# Substitutions in an antibody Fv against an HNH nuclease domain-containing protein

The target was an HNH nuclease domain-containing protein, possibly just one domain of it: MPKTEEWLDCGPEFPGHQASSLGRIKNPKGKILTPRPHNGALRVDIGKRAVMVHDVILKTFSGNPPNLNYRVKHLNEDRTDNREENLMWAQRKASK

The starting Fv, with VH and VL each numbered sequentially, was: VH: EVQLVQSGAEVKKPGESLKISCKGSGYTSTNFFIAWVRQMPGKGLEWMGMIHLKYGNTRYSPSFQGQVTISADKSITTAYLQWSSLKASDTAMYYCARFTLGISSNEFYWGQGTLVTVSS VL: DIVMTQTPLSSPVTLGQPASISCRSSQSINSPPQRRRMSWLQQRPGQPPRLLIYKASNRASGVPDRFSGSGAGTDFTLKISRVEAEDVGVYYCMQLLSGQFTFGGGTKVEIK

Here is the predicted structure of the unmutated complex.
Amino acid sequence: MPKTEEWLDCGPEFPGHQASSLGRIKNPKGKILTPRPHNGALRVDIGKRAVMVHDVILKTFSGNPPNLNYRVKHLNEDRTDNREENLMWAQRKASK
Amino acid sequence: EVQLVQSGAEVKKPGESLKISCKGSGYTSTNFFIAWVRQMPGKGLEWMGMIHLKYGNTRYSPSFQGQVTISADKSITTAYLQWSSLKASDTAMYYCARFTLGISSNEFYWGQGTLVTVSS
Amino acid sequence: DIVMTQTPLSSPVTLGQPASISCRSSQSINSPPQRRRMSWLQQRPGQPPRLLIYKASNRASGVPDRFSGSGAGTDFTLKISRVEAEDVGVYYCMQLLSGQFTFGGGTKVEIK
Repeated sequence: MPKTEEWLDCGPEFPGHQASSLGRIKNPKGKILTPRPHNGALRVDIGKRAVMVHDVILKTFSGNPPNLNYRVKHLNEDRTDNREENLMWAQRKASK
Repeated sequence: EVQLVQSGAEVKKPGESLKISCKGSGYTSTNFFIAWVRQMPGKGLEWMGMIHLKYGNTRYSPSFQGQVTISADKSITTAYLQWSSLKASDTAMYYCARFTLGISSNEFYWGQGTLVTVSS
Repeated sequence: DIVMTQTPLSSPVTLGQPASISCRSSQSINSPPQRRRMSWLQQRPGQPPRLLIYKASNRASGVPDRFSGSGAGTDFTLKISRVEAEDVGVYYCMQLLSGQFTFGGGTKVEIK
């Protein structure tokens, strides 16, 4: 079945912006931002900051990472697929 | 109808290996996680780790990292939990649960449990 | 590490009266509760757990409307408006952050 796109406010780090469950970002004026490629992933400008789409999506839907050793993992290894269900916080270093 | 069927109860001695299974049915999709959860007698629920059945991504709870192996065979929609050397403290009920990461996901189905008893 | 603390540990309740169970997360979560994978599970005696509430306040399919969930920040609540005999069991809060599940210690609901 097709998934319904859900939109949530991104919170105080990205004021007035919304993130969608399908990996889109909307600015305060309602414009859906156009991402651009960066090192195999996608990036947008929010204000004066260039930020990774996957960071905005995952922070919005799952909150901040547990600690500084976590990064975004794309489950299917497609780093342009920013659907929130394809993203998780994962530790940067493998366990011993 | 989604069902998770776990392998039967086990009685083992310390030092023995064991592999228990969790088989799903009711869908052709494998786009979900299987979690393993321990419940020691009279105690609460403890997450052990999880595996994505389609993509194979595995995550372990810090408490269980290196203690067990989680694996899957997506061709038969089955996840496994494995010990190389059982201890008496591994005596517990072990549940599997199926879920997806989506924020609105209400899919969270549990297996019936596998009782593992490890005694001399 | 995230710790989920439930209170009370035991909730003996007169049949037909309300019950309220609290869950507190040890880590601050900046998103509203509905954006978290905060869930409530019910485990009846001798049975596996089942999902009652997902996304902090949404009832799972087949869950009676006497069950309700709420919460903000680090504090979450499960309420049963009128406890019935079939509600006896242990209730767990559960949080899913990407990469990790955390369970509360459980609250036993029983009829007194």

All structures and effects on binding below were computed rather than measured, with each outcome resting on how a structure prediction model rated the interface.

## Step 1: VL N30Y

VL Asn30, in CDR-L1, only grazed target Asn64. Replacing it with tyrosine left predicted affinity about the same, so the starting Fv remained the working design. The ring packed against target Pro12, but this new contact apparently offered no net advantage.

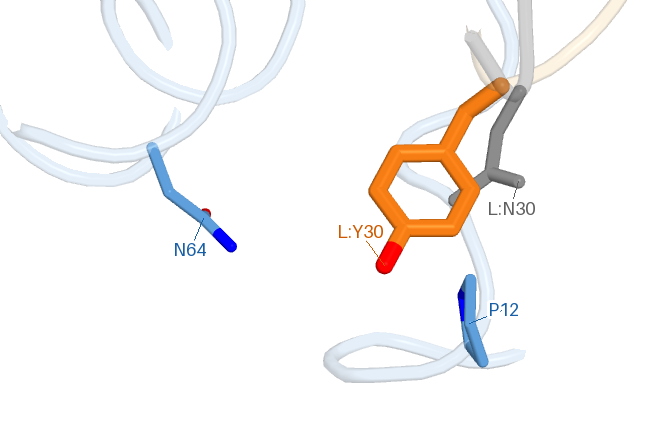
VL N30Y near target Pro12 and Asn64, with the old binder overlaid on the new pose, the old side chain gray, the new one orange and target residues blue. These views use one predicted model apiece and draw its polar contacts as dashes; the description keeps to bonds found in a majority of the models.

## Step 2: VH F33H

VH Phe33, in CDR-H1, rested against target Leu75 and Met88. With histidine there, predicted affinity decreased, and phenylalanine stayed. Histidine made only faint contact with the same pair. Both target side chains are hydrophobic, so a smaller, more polar ring probably covered them less effectively.

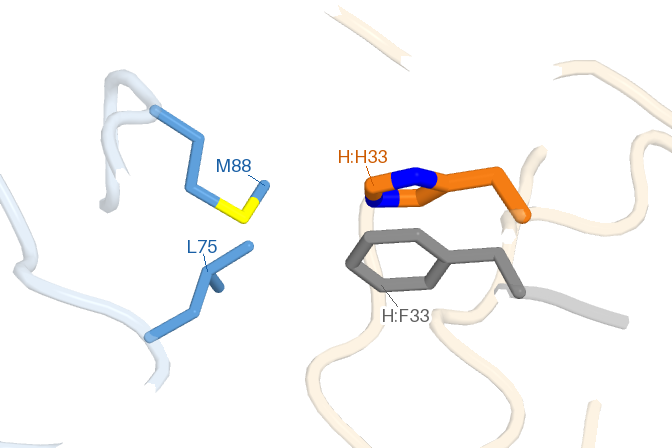
VH F33H beside target Leu75 and Met88.

## Step 3: VL P33A

VL Pro33, in CDR-L1, had no consistent contact with the target. Changing it to alanine increased predicted affinity, and the substitution entered the working design.

The alanine packed against target Phe61, and other contacts shifted too. VH Arg59 gained a hydrogen bond to target Tyr70, VL Asn30 gained one to the backbone of target Asp9, and VL Arg36 settled against target Glu6. Meanwhile, VH Ile103 lost its packing with target Phe61 and its backbone hydrogen bond to target Glu84. Proline restricts backbone geometry, so removing it may have let the loop bring a small methyl group up to the aromatic ring.

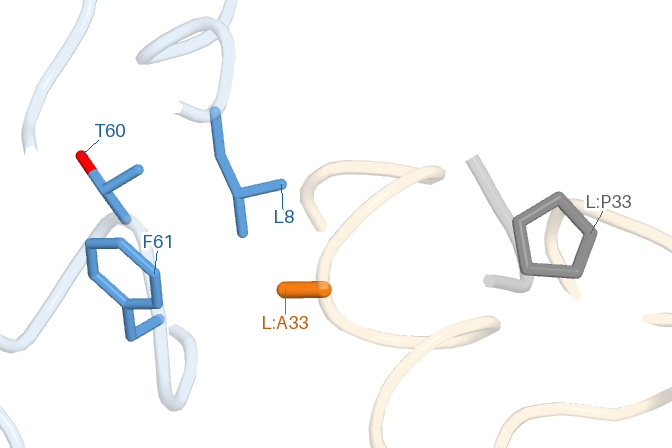
VL P33A near target Leu8, Thr60 and Phe61, with the old binder overlaid on the new pose.

## Step 4: VH L101K

VH Leu101, in CDR-H3, lightly touched target Glu84, Glu85 and Leu87. The lysine variant underperformed the working design in silico and was dropped.

Lysine formed a salt bridge with target Glu84 and hydrogen bonds to target Ser62 and the Leu87 backbone, while VL Asn30 lost its bond to target Asp9. The new contacts alone did not explain the decline. Possibly they failed to repay the cost of stripping water from a charged group.

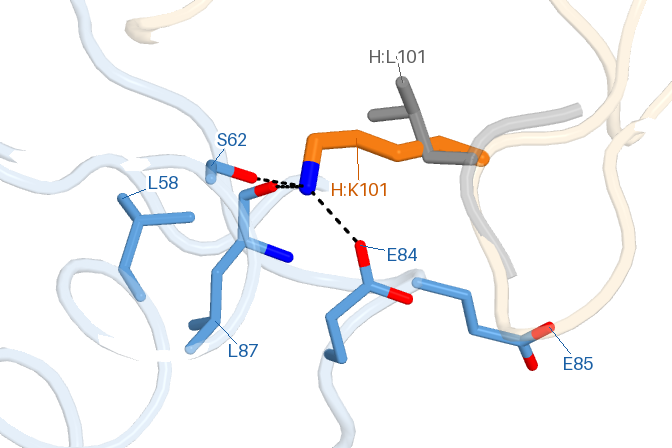
VH L101K among target Leu58, Ser62, Glu84, Glu85 and Leu87.

## Step 5: VL L96Y

In CDR-L3, VL Leu96 made marginal contact with target Ser62. Tyrosine produced no clear change in predicted affinity and was not kept. It brushed the same serine, and VL Ala33 lost its packing with target Phe61. The larger side chain seemed to find no additional surface to use.

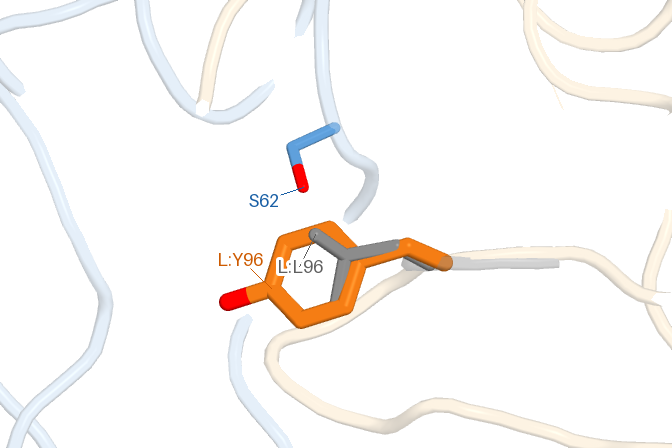
VL L96Y next to target Ser62.

## Step 6: VL G99L

VL Gly99, also in CDR-L3, lay just within reach of target Ser62 and Trp89. Predicted affinity was far lower with leucine, so glycine stayed.

Leucine packed against target Trp89, and VH Ile103 recovered its contacts with target Phe61 and Glu84. However, VL Asn30 lost its bond to target Asp9, and VL Arg36 came away from target Glu6 and Phe61. A branched hydrophobic group here may have fitted only at the expense of how CDR-L1 sat on the target.

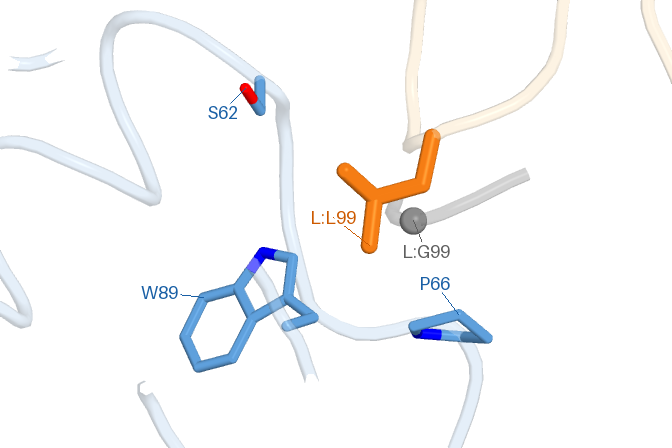
VL G99L with target Ser62, Pro66 and Trp89.

## Step 7: VH G102E

VH Gly102, in CDR-H3, skimmed target Glu84 and Glu85. The glutamate variant performed about as well as the working design in silico and was not adopted. Its carboxylate lay near the like charges of target Glu6 and Glu84. Repulsion might have been expected to hurt, but perhaps exposure to solvent softened it.

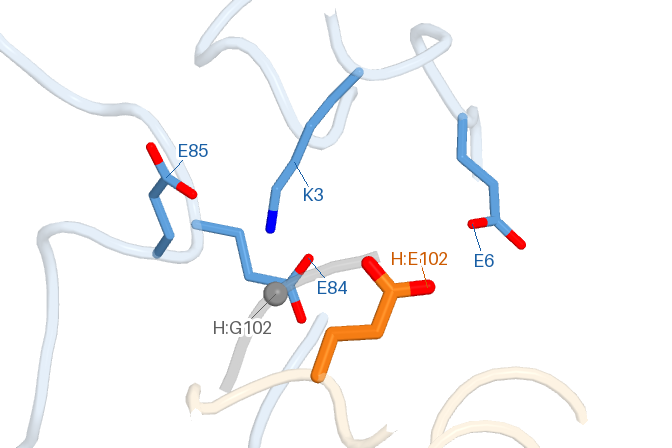
VH G102E near target Lys3, Glu6, Glu84 and Glu85.

## Step 8: VL A33Y

VL Ala33, introduced in step 3, sat against target Phe61. With tyrosine in its place, the Fv was expected to be a weaker binder, and alanine was retained.

Tyrosine packed against target Leu8 and Asp9 instead and hydrogen-bonded to the Asp9 backbone. VL Asn30 lost its own bond to that backbone, and VL Arg36 lost its packing with target Leu8. The large ring apparently took over its neighbors' partners while giving up its own. Together with the proline result, this suggested a preference for a small residue that leaves the backbone unconstrained.

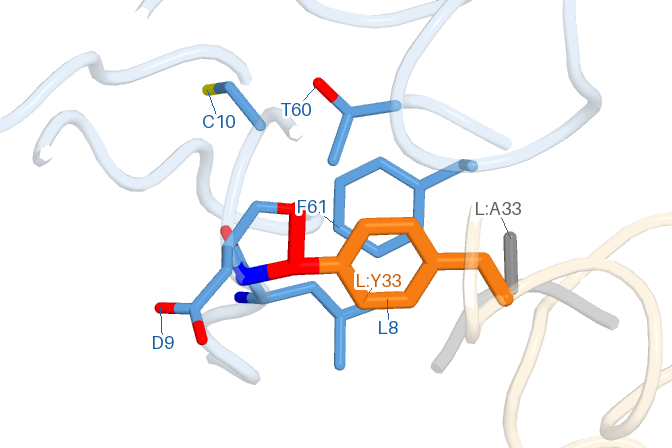
VL A33Y among target Leu8, Asp9, Cys10, Thr60 and Phe61.

## Step 9: VH G102N

VH Gly102, still at the fringe of target Glu84 and Glu85, was next changed to asparagine. Predicted affinity held roughly level, leaving the working design as it was. Asparagine only grazed target Lys3 and Glu84, and VL Arg36 lost its packing with target Glu6. The amide appeared to find no firm partner.

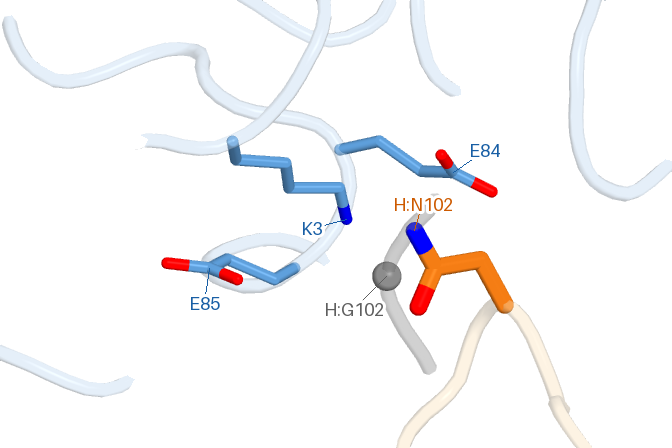
VH G102N beside target Lys3, Glu84 and Glu85.

## Step 10: VH N57R

VH Asn57, in CDR-H2, packed against target Leu75. Arginine decreased predicted affinity sharply and was discarded. The variant could not be placed reliably on the target, so its contacts gave no explanation. One possibility is that a long, charged side chain was hard to accommodate beside the hydrophobic leucine.

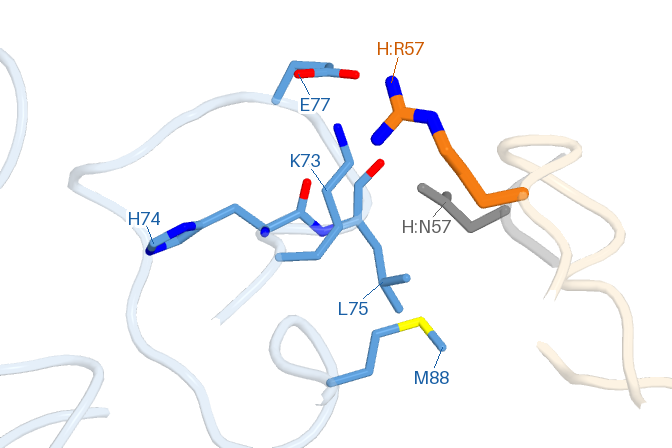
VH N57R, overlaid on the earlier design's pose, near target Lys73, His74, Leu75, Glu77 and Met88.

## Step 11: VH G102S

This substitution put serine in place of VH Gly102, with its faint contacts to target Glu84 and Glu85. The variant outperformed the working design in silico and replaced it.

Serine itself touched those glutamates only lightly. Next door, however, VH Ile103 regained packing with target Glu6 and Phe61 and its backbone hydrogen bond to target Glu84, while VL Arg36 stopped packing against target Glu6, Leu8 and Phe61. The benefit was probably indirect. Serine may have favored a useful CDR-H3 shape that flexible glycine and the larger glutamate and asparagine did not.

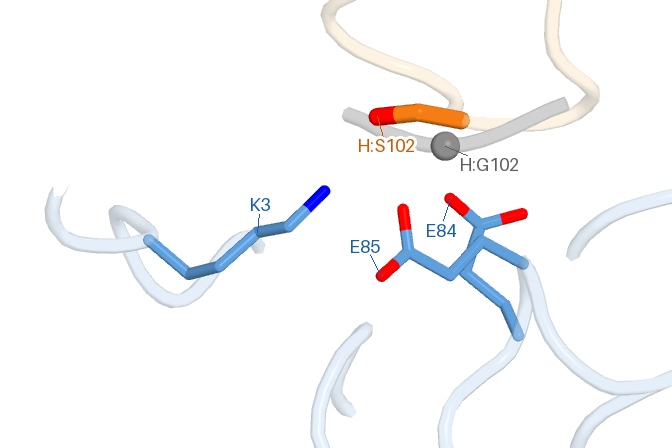
VH G102S with target Lys3, Glu84 and Glu85.

## Step 12: VH Y55T

VH Tyr55, in CDR-H2, lay against target Leu75 and Asn76. The threonine variant was expected to be a much weaker binder and was not carried forward. Its modelled position was too uncertain for contacts to be read. Threonine is short and branched, and it plausibly could not cover the surface that the aromatic ring had reached.

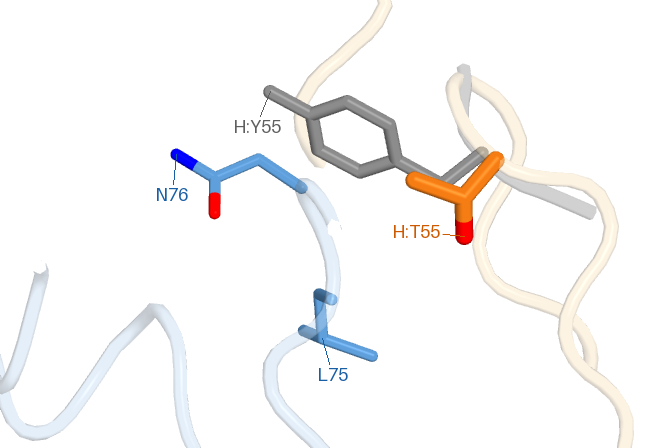
VH Y55T beside target Leu75 and Asn76.

## Step 13: VH L101Y

By this point, VH Leu101 loosely bordered target Leu75, Glu84, Glu85, Leu87 and Met88. Tyrosine was expected to hurt binding, so leucine stayed.

The ring made only glancing contacts with target Leu58, Ser62, Leu87 and Met88. VH Ile103 lost the contacts regained in step 11, while VL Arg36 packed against target Leu8 and Phe61 and formed a salt bridge with target Glu84. Since lysine had also underperformed, a medium-sized aliphatic side chain may have suited this space better than a charged or bulky one.

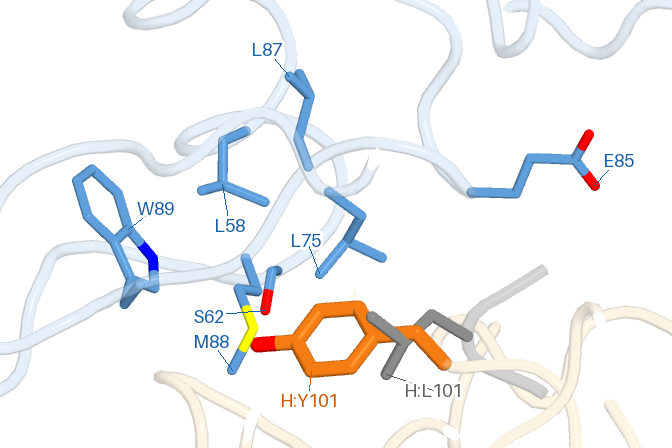
VH L101Y among target Leu58, Ser62, Leu75, Glu85, Leu87, Met88 and Trp89.

## Step 14: VL Q100T

VL Gln100, in CDR-L3, brushed target Pro66. Predicted affinity was essentially unchanged with threonine, and glutamine was kept. Threonine had no persistent target contact, and VL Leu97 lost its packing with target Ser62. Those contacts probably contributed little at this stage.

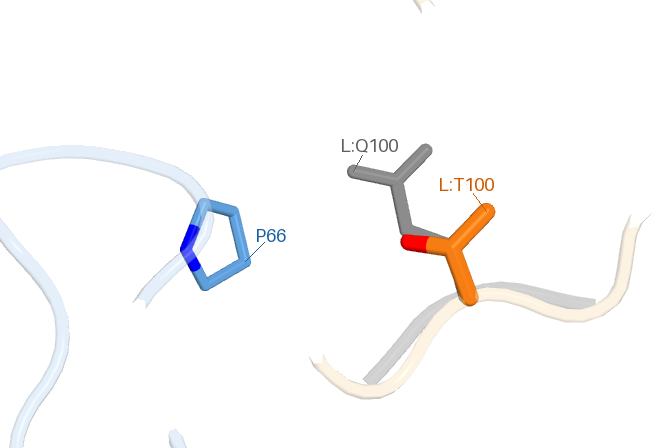
VL Q100T near target Pro66.

## Step 15: VL G99N

VL Gly99, still in light contact with target Ser62 and Trp89, was changed to asparagine. Predicted affinity was higher, and the substitution joined the working design.

Asparagine packed against target Met88 and hydrogen-bonded to the backbone of target Trp89. VH Asn57 also gained packing with target Met88, while VL Leu97 came away from target Ser62. The contrast with step 6 suggested that the site had room for a compact polar side chain able to pair with the target's backbone, which leucine's side chain cannot do.

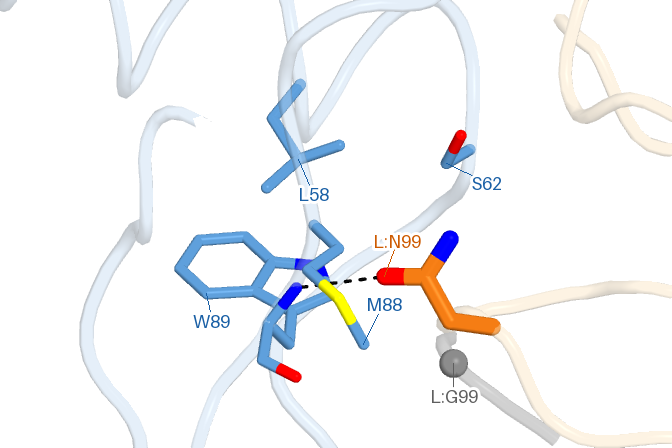
VL G99N with target Leu58, Ser62, Met88 and Trp89.

## The resulting design

The best design overall carried VL P33A + VH G102S + VL G99N. Its predicted affinity was far higher than that of the starting Fv, and its interface was modelled with confidence.

Its sequence was: VH: EVQLVQSGAEVKKPGESLKISCKGSGYTSTNFFIAWVRQMPGKGLEWMGMIHLKYGNTRYSPSFQGQVTISADKSITTAYLQWSSLKASDTAMYYCARFTLSISSNEFYWGQGTLVTVSS VL: DIVMTQTPLSSPVTLGQPASISCRSSQSINSPAQRRRMSWLQQRPGQPPRLLIYKASNRASGVPDRFSGSGAGTDFTLKISRVEAEDVGVYYCMQLLSNQFTFGGGTKVEIK

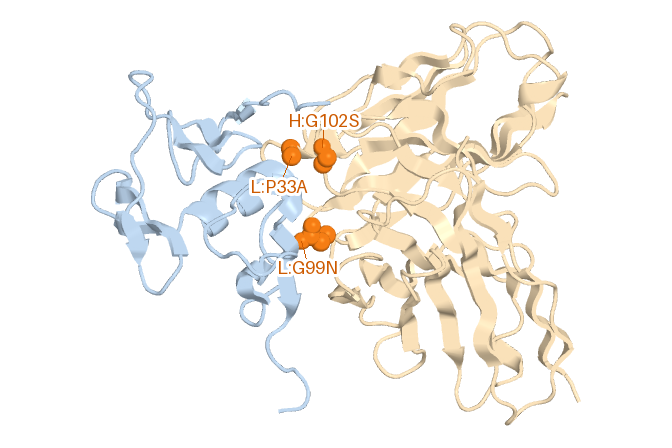
The whole final complex, with the target pale blue, the binder pale orange and the side chains that differ from the start as orange spheres.

## What this target wants from a binder

The predictions favored close cover of the hydrophobic patch at target Leu75 and Met88, using aromatic rings at VH Phe33 and Tyr55 and a compact side chain at VH Asn57. Beside that patch, VL Asn99 and VH Arg59 supplied hydrogen bonds to the backbone of target Trp89.

Around target Phe61, they favored small VL Ala33, with VH Ile103 also packing there, probably supported by small, polar VH Ser102 and aliphatic VH Leu101. In the final model, VL Arg36 and Arg37 formed salt bridges with target Glu6 and Glu84, respectively. VL Pro32 lay against target Asp9, Cys10 and Thr60, and VL Asn30 and Ser98 hydrogen-bonded to target Asn64. The arginines, VH Ile103, VL Pro32 and VL Ser98 were never varied, so their roles rested on modelled contacts alone.

The predictions disfavored histidine or threonine in place of the tested VH aromatics, arginine at VH 57, lysine or tyrosine at VH 101, proline or tyrosine at VL 33, and leucine at VL 99. New contacts alone were a poor guide, as several came with losses nearby. Every substitution expected to help introduced a small side chain in place of a loop proline or glycine.